# Substitutions in a nanobody directed at an ABM domain-containing protein

The target was an ABM domain-containing protein from Campylobacterota.

Target sequence: MVYCIAEFKAKKGKEDELFNILKALETSTHEENGCIQYKVMRKIESPFAEGEHYGIVFNEIWESKEIFETHCQMPYIVQFFQQQCLDKSGLVEKWNVNLFE

Starting nanobody, numbered sequentially: QVQLVESGGGLVQPGRSLRLSCAASGYTEDIYIMAWYRQAPGKQRELVASITYMGFTNYADSVKGRFTISRDNGKNTVYLQMNSLKPEDTAVYYCNVDFTGYWGQGTQVTVSS

The predicted pose of the binder on its target:
């Protein structure tokens, strides 16, 4: 089992648009072999939260690290990261991908 | 204009090592995924290894444990460290970015006694 927390901070005024793009990745990802959970969530207010957060999180569970790494190379994932995270015209200001066991 | 320039191939004896490099030029943006392919005479081009911008890798079963892919994001450059080379590794090696249809001339790796 590998757990992934992928955080995305949208550029100013772009959070709703980014969330919808991320939500659209769920359908294809759920059909991948070894995907146990793949859910995009939006931060809500919490009285116990401290520090910076990015606003949008994918909460992911994969059967293995190798399966997760294969997911990271699917065409629709490649397209998303290139267009939204790496291209200057993309909607993502910052992202961070962490793995847990 | 986008260009892919592979280097580092050569003729080596079995059990030796080579390090390939490929510079991707003409790009103004960072590249999400970079990969090495190879093509032996009379065979189809096959994926050897790939690496994402975050450093996540994938390897063909035939090279796992012997080859290591790495990248320098600041230079849009991908490397392939090939250890414990075997005659079966003999091929022209190509790099590729974002699984596009762009290919350079490749670099020849020959493993022979």
């Amino acid at each position: 089992m590998v757990y992934c927390i992928a955080e995305f901070k949208a550029k100013k005024g772009k959070e709703d648009e980014l969330f919808n793009i991320l939500k659209a990745l769920e359908t294809s990802t759920h059909e991948e072999n070894g995907c146990i959970q793949y859910k995009v969530m939006r931060k809500i207010e919490s009285p116990f939260a401290e520090g910076e957060h990015y606003g949008i999180v994918f909460n992911e569970i994969w059967e293995s690290k190798e399966i997760f790494e294969t997911h990271c190379q699917m065409p629709y994932i490649v397209q998303f990261f290139q267009q939204q995270c790496l291209d200057k015209s993309g909607l993502v200001e910052k992202w961070n991908v962490n793995l847990f066991e | 204009q986008v260009q892919l320039v592979e280097s580092g191939g050569g003729l080596v004896q079995p059990g030796r090592s080579l390090r390939l490099s490929c510079a991707a030029s003409g790009y103004t943006e960072d590249i999400y995924i970079m990969a090495w392919y190879r093509q032996a005479p009379g065979k189809q081009r096959e994926l050897v290894a790939s690496i994402t911008y975050m450093g996540f890798t994938n390897y063909a079963d035939s090279v796992k444990g012997r080859f290591t892919i790495s990248r320098d994001n600041g230079k849009n450059t991908v490397y392939l460290q090939m250890n414990s080379l075997k005659p079966e590794d003999t091929a022209v090696y190509y790099c590729n970015v974002d699984f596009t249809g762009y290919w350079g001339q490749g670099t020849q790796v020959t493993v022979s006694s």

All structures and binding effects were computed rather than measured.

## p.Asp30Leu

The first mutant, p.Asp30Leu, was a large predicted regression from the starting design. In the binder's CDR1 loop, Asp30 had hydrogen-bonded through its backbone to target Gln82 and rested against Leu86. The mutant could not be placed reliably on the target. Leucine offers the same backbone, so these contacts did not explain the loss.

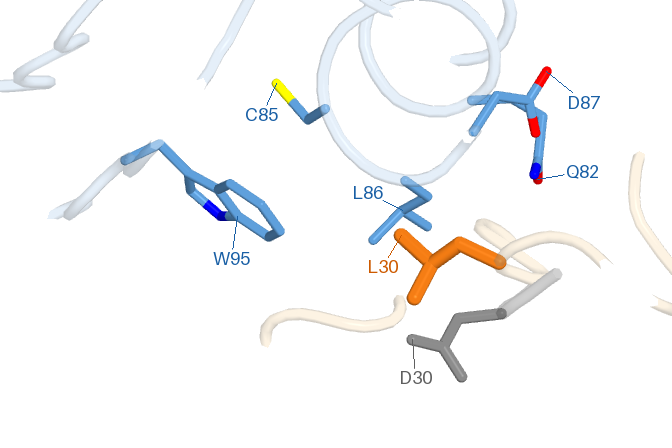
p.Asp30Leu overlaid on the earlier pose near target Gln82, Leu86 and Asp87, with the old side chain gray, the new one orange and target residues blue. Each close-up shows one of several predicted models, with close polar atoms joined by dashes; some don't hold up in repeat predictions, and the text doesn't count them.

## p.Asp30Tyr

Against the starting design, p.Asp30Tyr lost heavily on predicted affinity. No dependable binding geometry emerged with a ring at this CDR1 position. Together with the leucine result, this suggested that a small, charged residue suited the spot beside target Leu86 better than a bulkier, more hydrophobic one.

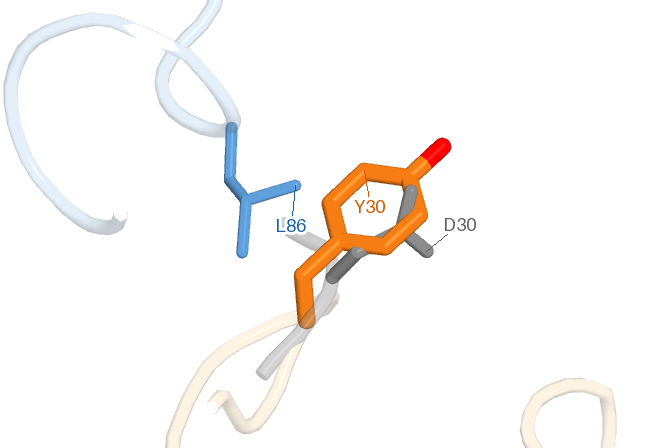
p.Asp30Tyr beside target Leu86.

## p.Asp98Asn

The p.Asp98Asn mutant was predicted to bind more tightly than the starting design. In CDR3, Asp98 had simply leaned on target Gln82. Asn98 hydrogen-bonded to it and also reached Val78, while binder Phe99 gained contact with target Gln73. A neutral amide can donate hydrogen bonds and is easier to bury than a carboxylate, which probably suited this partly hydrophobic helix. The substitution was carried forward.

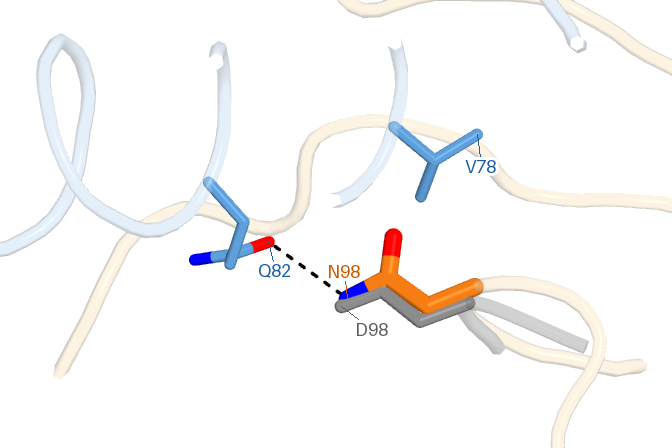
p.Asp98Asn with target Val78 and Gln82.

## p.Tyr53Asp/p.Phe56Leu

In the predictions, p.Tyr53Asp/p.Phe56Leu hurt binding badly and was dropped. Both positions lay in CDR2, where Tyr53 had covered target Leu86 and Trp95, and Phe56 had lain across Phe68, Cys72, Val97 and Leu99. The mutant had no convincing placement. Removing two rings from hydrophobic surfaces was a likely cause, although the substitutions' effects could not be separated.

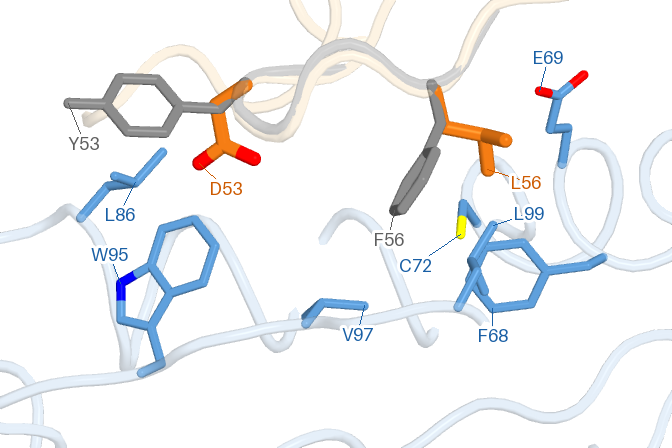
p.Tyr53Asp/p.Phe56Leu overlaid on the earlier pose, with target Phe68, Cys72, Leu86, Trp95, Val97 and Leu99.

## p.Tyr32Ile

I judged p.Tyr32Ile a heavy loser for predicted binding, compared with the best design so far. Tyr32 in CDR1 had nestled among target Val78, Phe81, Gln82 and Leu86. Its hydroxyl had bonded to the Cys72 backbone, and its own backbone to Gln82. Isoleucine is hydrophobic but lacks both the reach and the hydroxyl, which may explain why the modelled complex became uncertain.

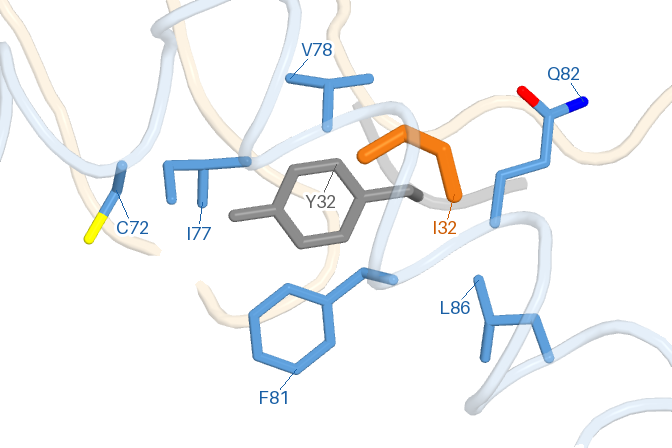
p.Tyr32Ile among target Cys72, Val78, Phe81, Gln82 and Leu86.

## p.Met54Phe

The p.Met54Phe mutant showed essentially no predicted change from the best design so far. Met54 in CDR2 had touched target Phe81, Trp95 and Val97, and phenylalanine kept only the aromatic partners. This patch apparently accepted a flexible chain or a ring about equally well. Methionine stayed.

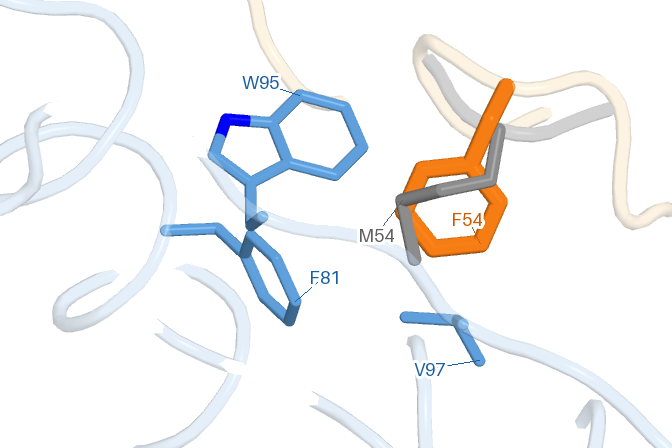
p.Met54Phe with target Phe81, Trp95 and Val97.

## p.Tyr32Asn

Against the best design so far, p.Tyr32Asn lost by a wide margin on computed affinity. Its position on the target was unresolved. Asparagine can form hydrogen bonds, but was probably too short to reach the target's Cys72 backbone or fill the space between Val78, Phe81 and Leu86. Neither a hydrophobic nor a polar substitute had matched tyrosine, which combines both properties.

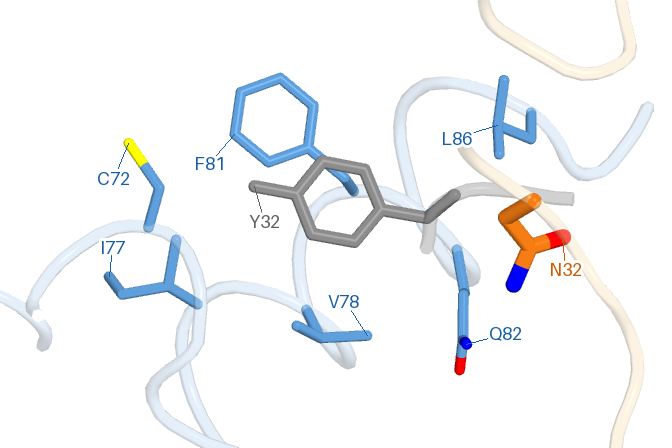
p.Tyr32Asn among target Cys72, Val78, Phe81, Gln82 and Leu86.

## p.Glu29Ser/p.Phe99Tyr

The p.Glu29Ser/p.Phe99Tyr mutant was predicted to bind more tightly than the best design so far. In CDR1, Glu29 had held a negative charge near target Asp87, and serine replaced that pairing with a hydrogen bond. In CDR3, Phe99 had rested on target Gln73, whereas tyrosine bonded to that residue's backbone and contacted Val78. Binder Phe56 lost touch with target Val97.

Reduced repulsion and the new hydrogen bonds could each have helped, but neither substitution was tested alone. Both were carried forward.

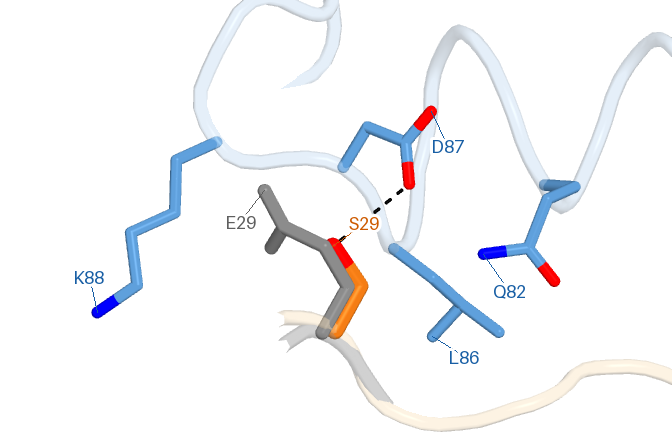
p.Glu29Ser with target Gln82, Leu86, Asp87 and Lys88.

## p.Ile31Tyr

As modelled, p.Ile31Tyr severely hurt binding and was set aside. Ile31 in CDR1 had only grazed target Gln82 and Leu86, yet the mutant gave no trustworthy complex. Such light contacts did not account for the loss, though the larger ring may have crowded the interface or reshaped the loop.

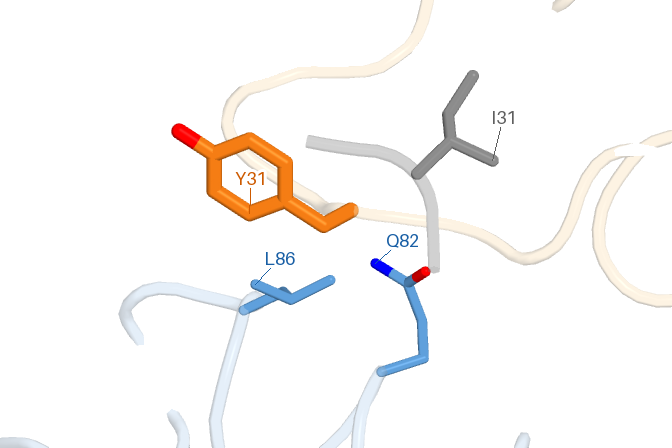
p.Ile31Tyr overlaid on the earlier pose near target Gln82 and Leu86.

## p.Phe56Glu

I rated p.Phe56Glu far behind the best design so far for predicted binding. The CDR2 ring had sat against target Phe68, Glu69, Cys72 and Leu99, and the mutant lacked a reliable placement. Glutamate would have brought a charge onto a largely hydrophobic patch, next to the negative Glu69. Both mutants lacking Phe56 had now fared poorly, consistent with a need for its ring.

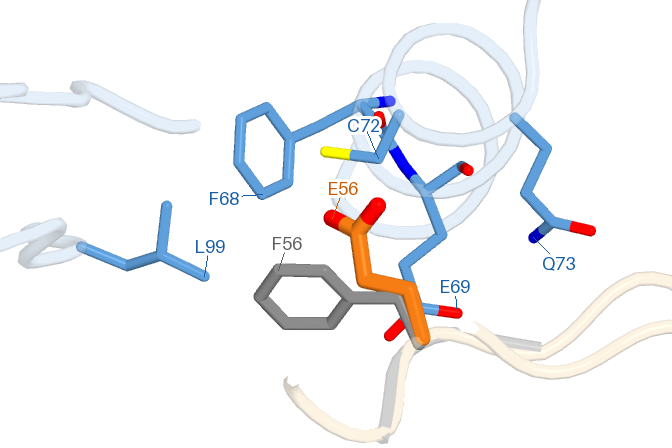
p.Phe56Glu overlaid on the earlier pose, with target Phe68, Glu69, Cys72 and Leu99.

## p.Tyr53Ser

The p.Tyr53Ser mutant was a steep predicted regression from the best design so far. The nanobody adopted a different pose. Where Tyr53 had met target Leu86 and Trp95, serine instead hydrogen-bonded to Glu69 through both backbone and side chain. The ring probably helped anchor CDR2, and new bonds in another arrangement did not compensate.

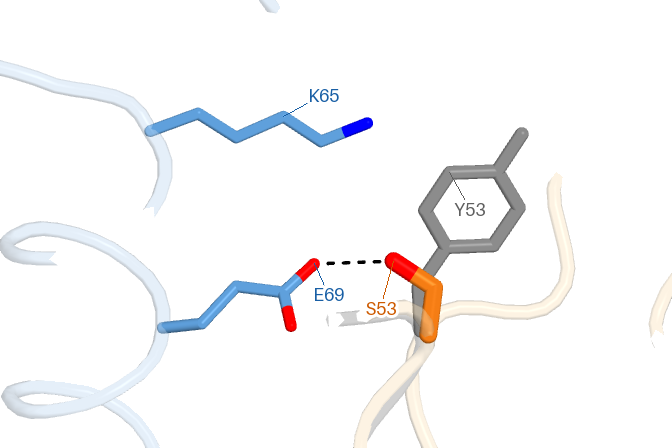
p.Tyr53Ser near target Lys65 and Glu69, with the old binder overlaid on the mutant's pose.

## p.Ser29Tyr

Against the best design so far, p.Ser29Tyr lost badly on modelled affinity. Ser29 had touched and hydrogen-bonded to Asp87 in a target loop, but with tyrosine the binding arrangement was uncertain. Both side chains carry a hydroxyl, so size and reach were the likelier problem.

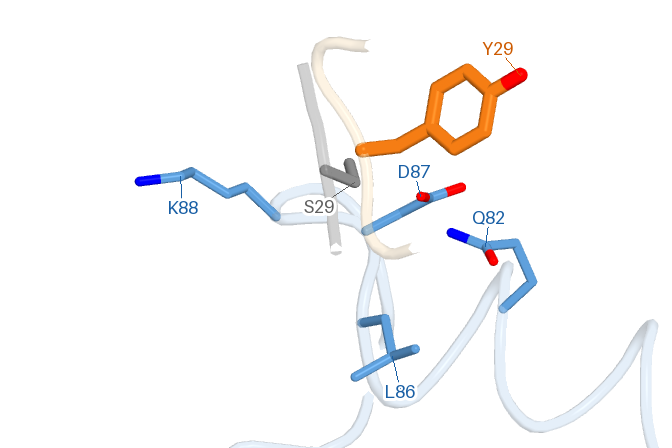
p.Ser29Tyr overlaid on the earlier pose near target Leu86, Asp87 and Lys88.

## p.Ser50Arg

The p.Ser50Arg mutant was predicted to bind far more loosely than the best design so far. Ser50 in CDR2 had hydrogen-bonded to target Gln73, and no credible complex was found with arginine. A gap that serine could bridge probably left little room for a long, charged side chain.

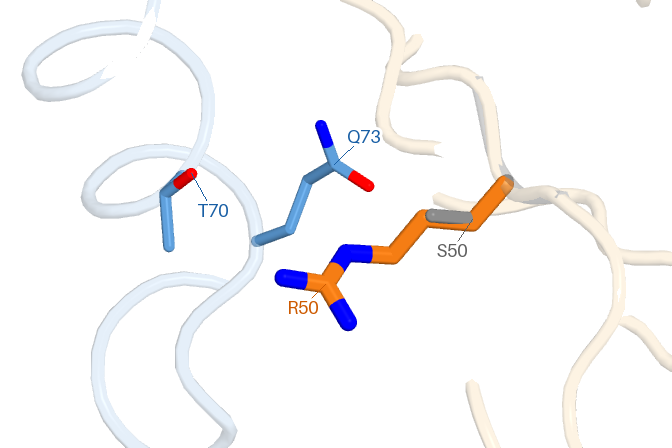
p.Ser50Arg overlaid on the earlier pose near target Thr70 and Gln73.

## p.Ile33Leu

In the predictions, p.Ile33Leu helped binding and was carried forward. This CDR1 residue lay against target Gln73 and Val78 both before and after, while binder Tyr99 gained packing against Gln73. Moving the side chain's branch point away from the backbone may have improved the local fit without sacrificing hydrophobicity.

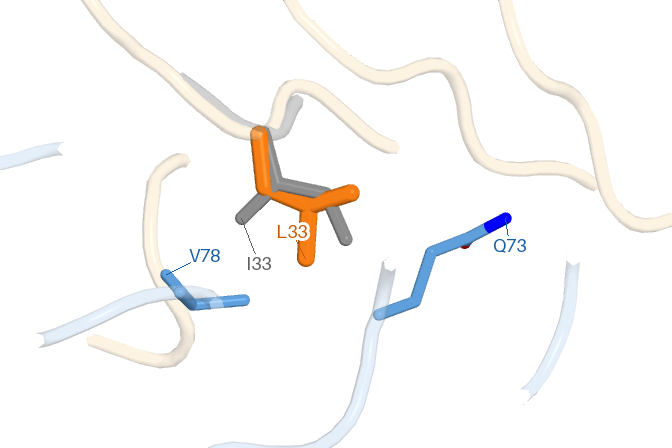
p.Ile33Leu with target Gln73 and Val78.

## p.Asp30Leu/p.Met54Phe

I judged p.Asp30Leu/p.Met54Phe a loser for predicted binding against the best design so far. Leu30 preserved the backbone bond to target Gln82 and the contact with Leu86, and Phe54 touched Trp95 as well as Phe81. However, binder Tyr53 lost contact with target Trp95, binder Tyr32 stopped packing against target Gln82, and framework Lys64 lost its salt bridge to target Glu66.

The earlier single mutants pointed to Leu30 as the likelier cause, although they had been made in different backgrounds. Neither substitution was kept.

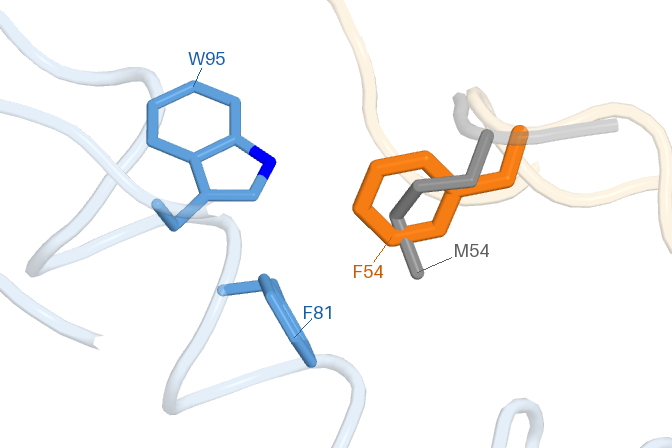
p.Met54Phe in the double mutant, with target Phe81 and Trp95.

## p.Ile31Leu

The p.Ile31Leu mutant brought no appreciable predicted change from the best design so far. Like isoleucine, leucine only brushed target Gln82 and Leu86. The binder again lost Tyr32's packing against target Gln82 and Lys64's salt bridge to target Glu66, which suggested that neither was decisive. Ile31 was retained.

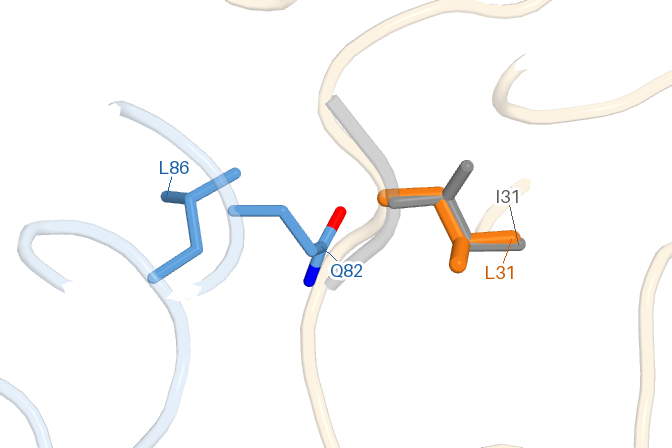
p.Ile31Leu near target Gln82 and Leu86.

## The resulting design

The best design overall was p.Glu29Ser/p.Ile33Leu/p.Asp98Asn/p.Phe99Tyr. It was predicted to bind far better than the starting nanobody, and its interface was modelled with confidence.

Final sequence: QVQLVESGGGLVQPGRSLRLSCAASGYTSDIYLMAWYRQAPGKQRELVASITYMGFTNYADSVKGRFTISRDNGKNTVYLQMNSLKPEDTAVYYCNVNYTGYWGQGTQVTVSS

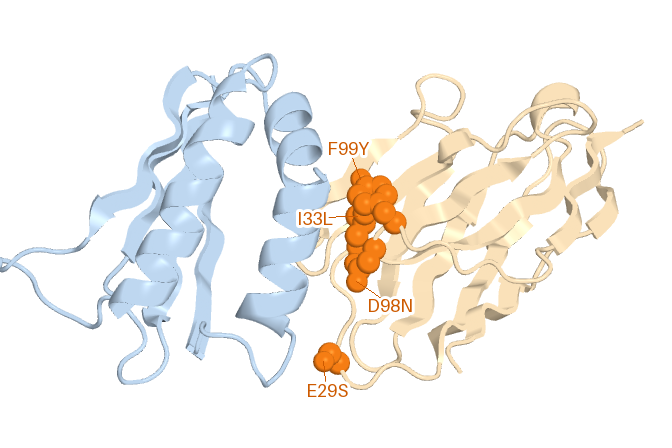
The whole final complex, with the target pale blue, the binder pale orange and side chains differing from the start as orange spheres.

## What this target wanted from a binder

The predictions favored aromatic binder residues over the target's hydrophobic surfaces: Tyr32 among Val78, Phe81 and Leu86, with its hydroxyl reaching the Cys72 backbone; Tyr53 against Leu86 and Trp95; and Phe56 across Phe68, Cys72, Val97 and Leu99. Leucine was preferred to isoleucine at binder position 33, while position 54 accepted methionine or phenylalanine.

Around these, the predictions favored neutral hydrogen-bonding side chains on the binder: Ser50 facing target Gln73, Asn98 facing Gln82 and, tested as a pair, Ser29 facing Asp87 with Tyr99 facing the Gln73 backbone.

They argued against shrinking the binder's aromatic anchors, replacing Asp30 with leucine or tyrosine, or putting very large side chains at positions 29, 31 and 50. Negative charge near target Asp87 or Glu69 also looked best avoided, although its effect was never separated from other changes.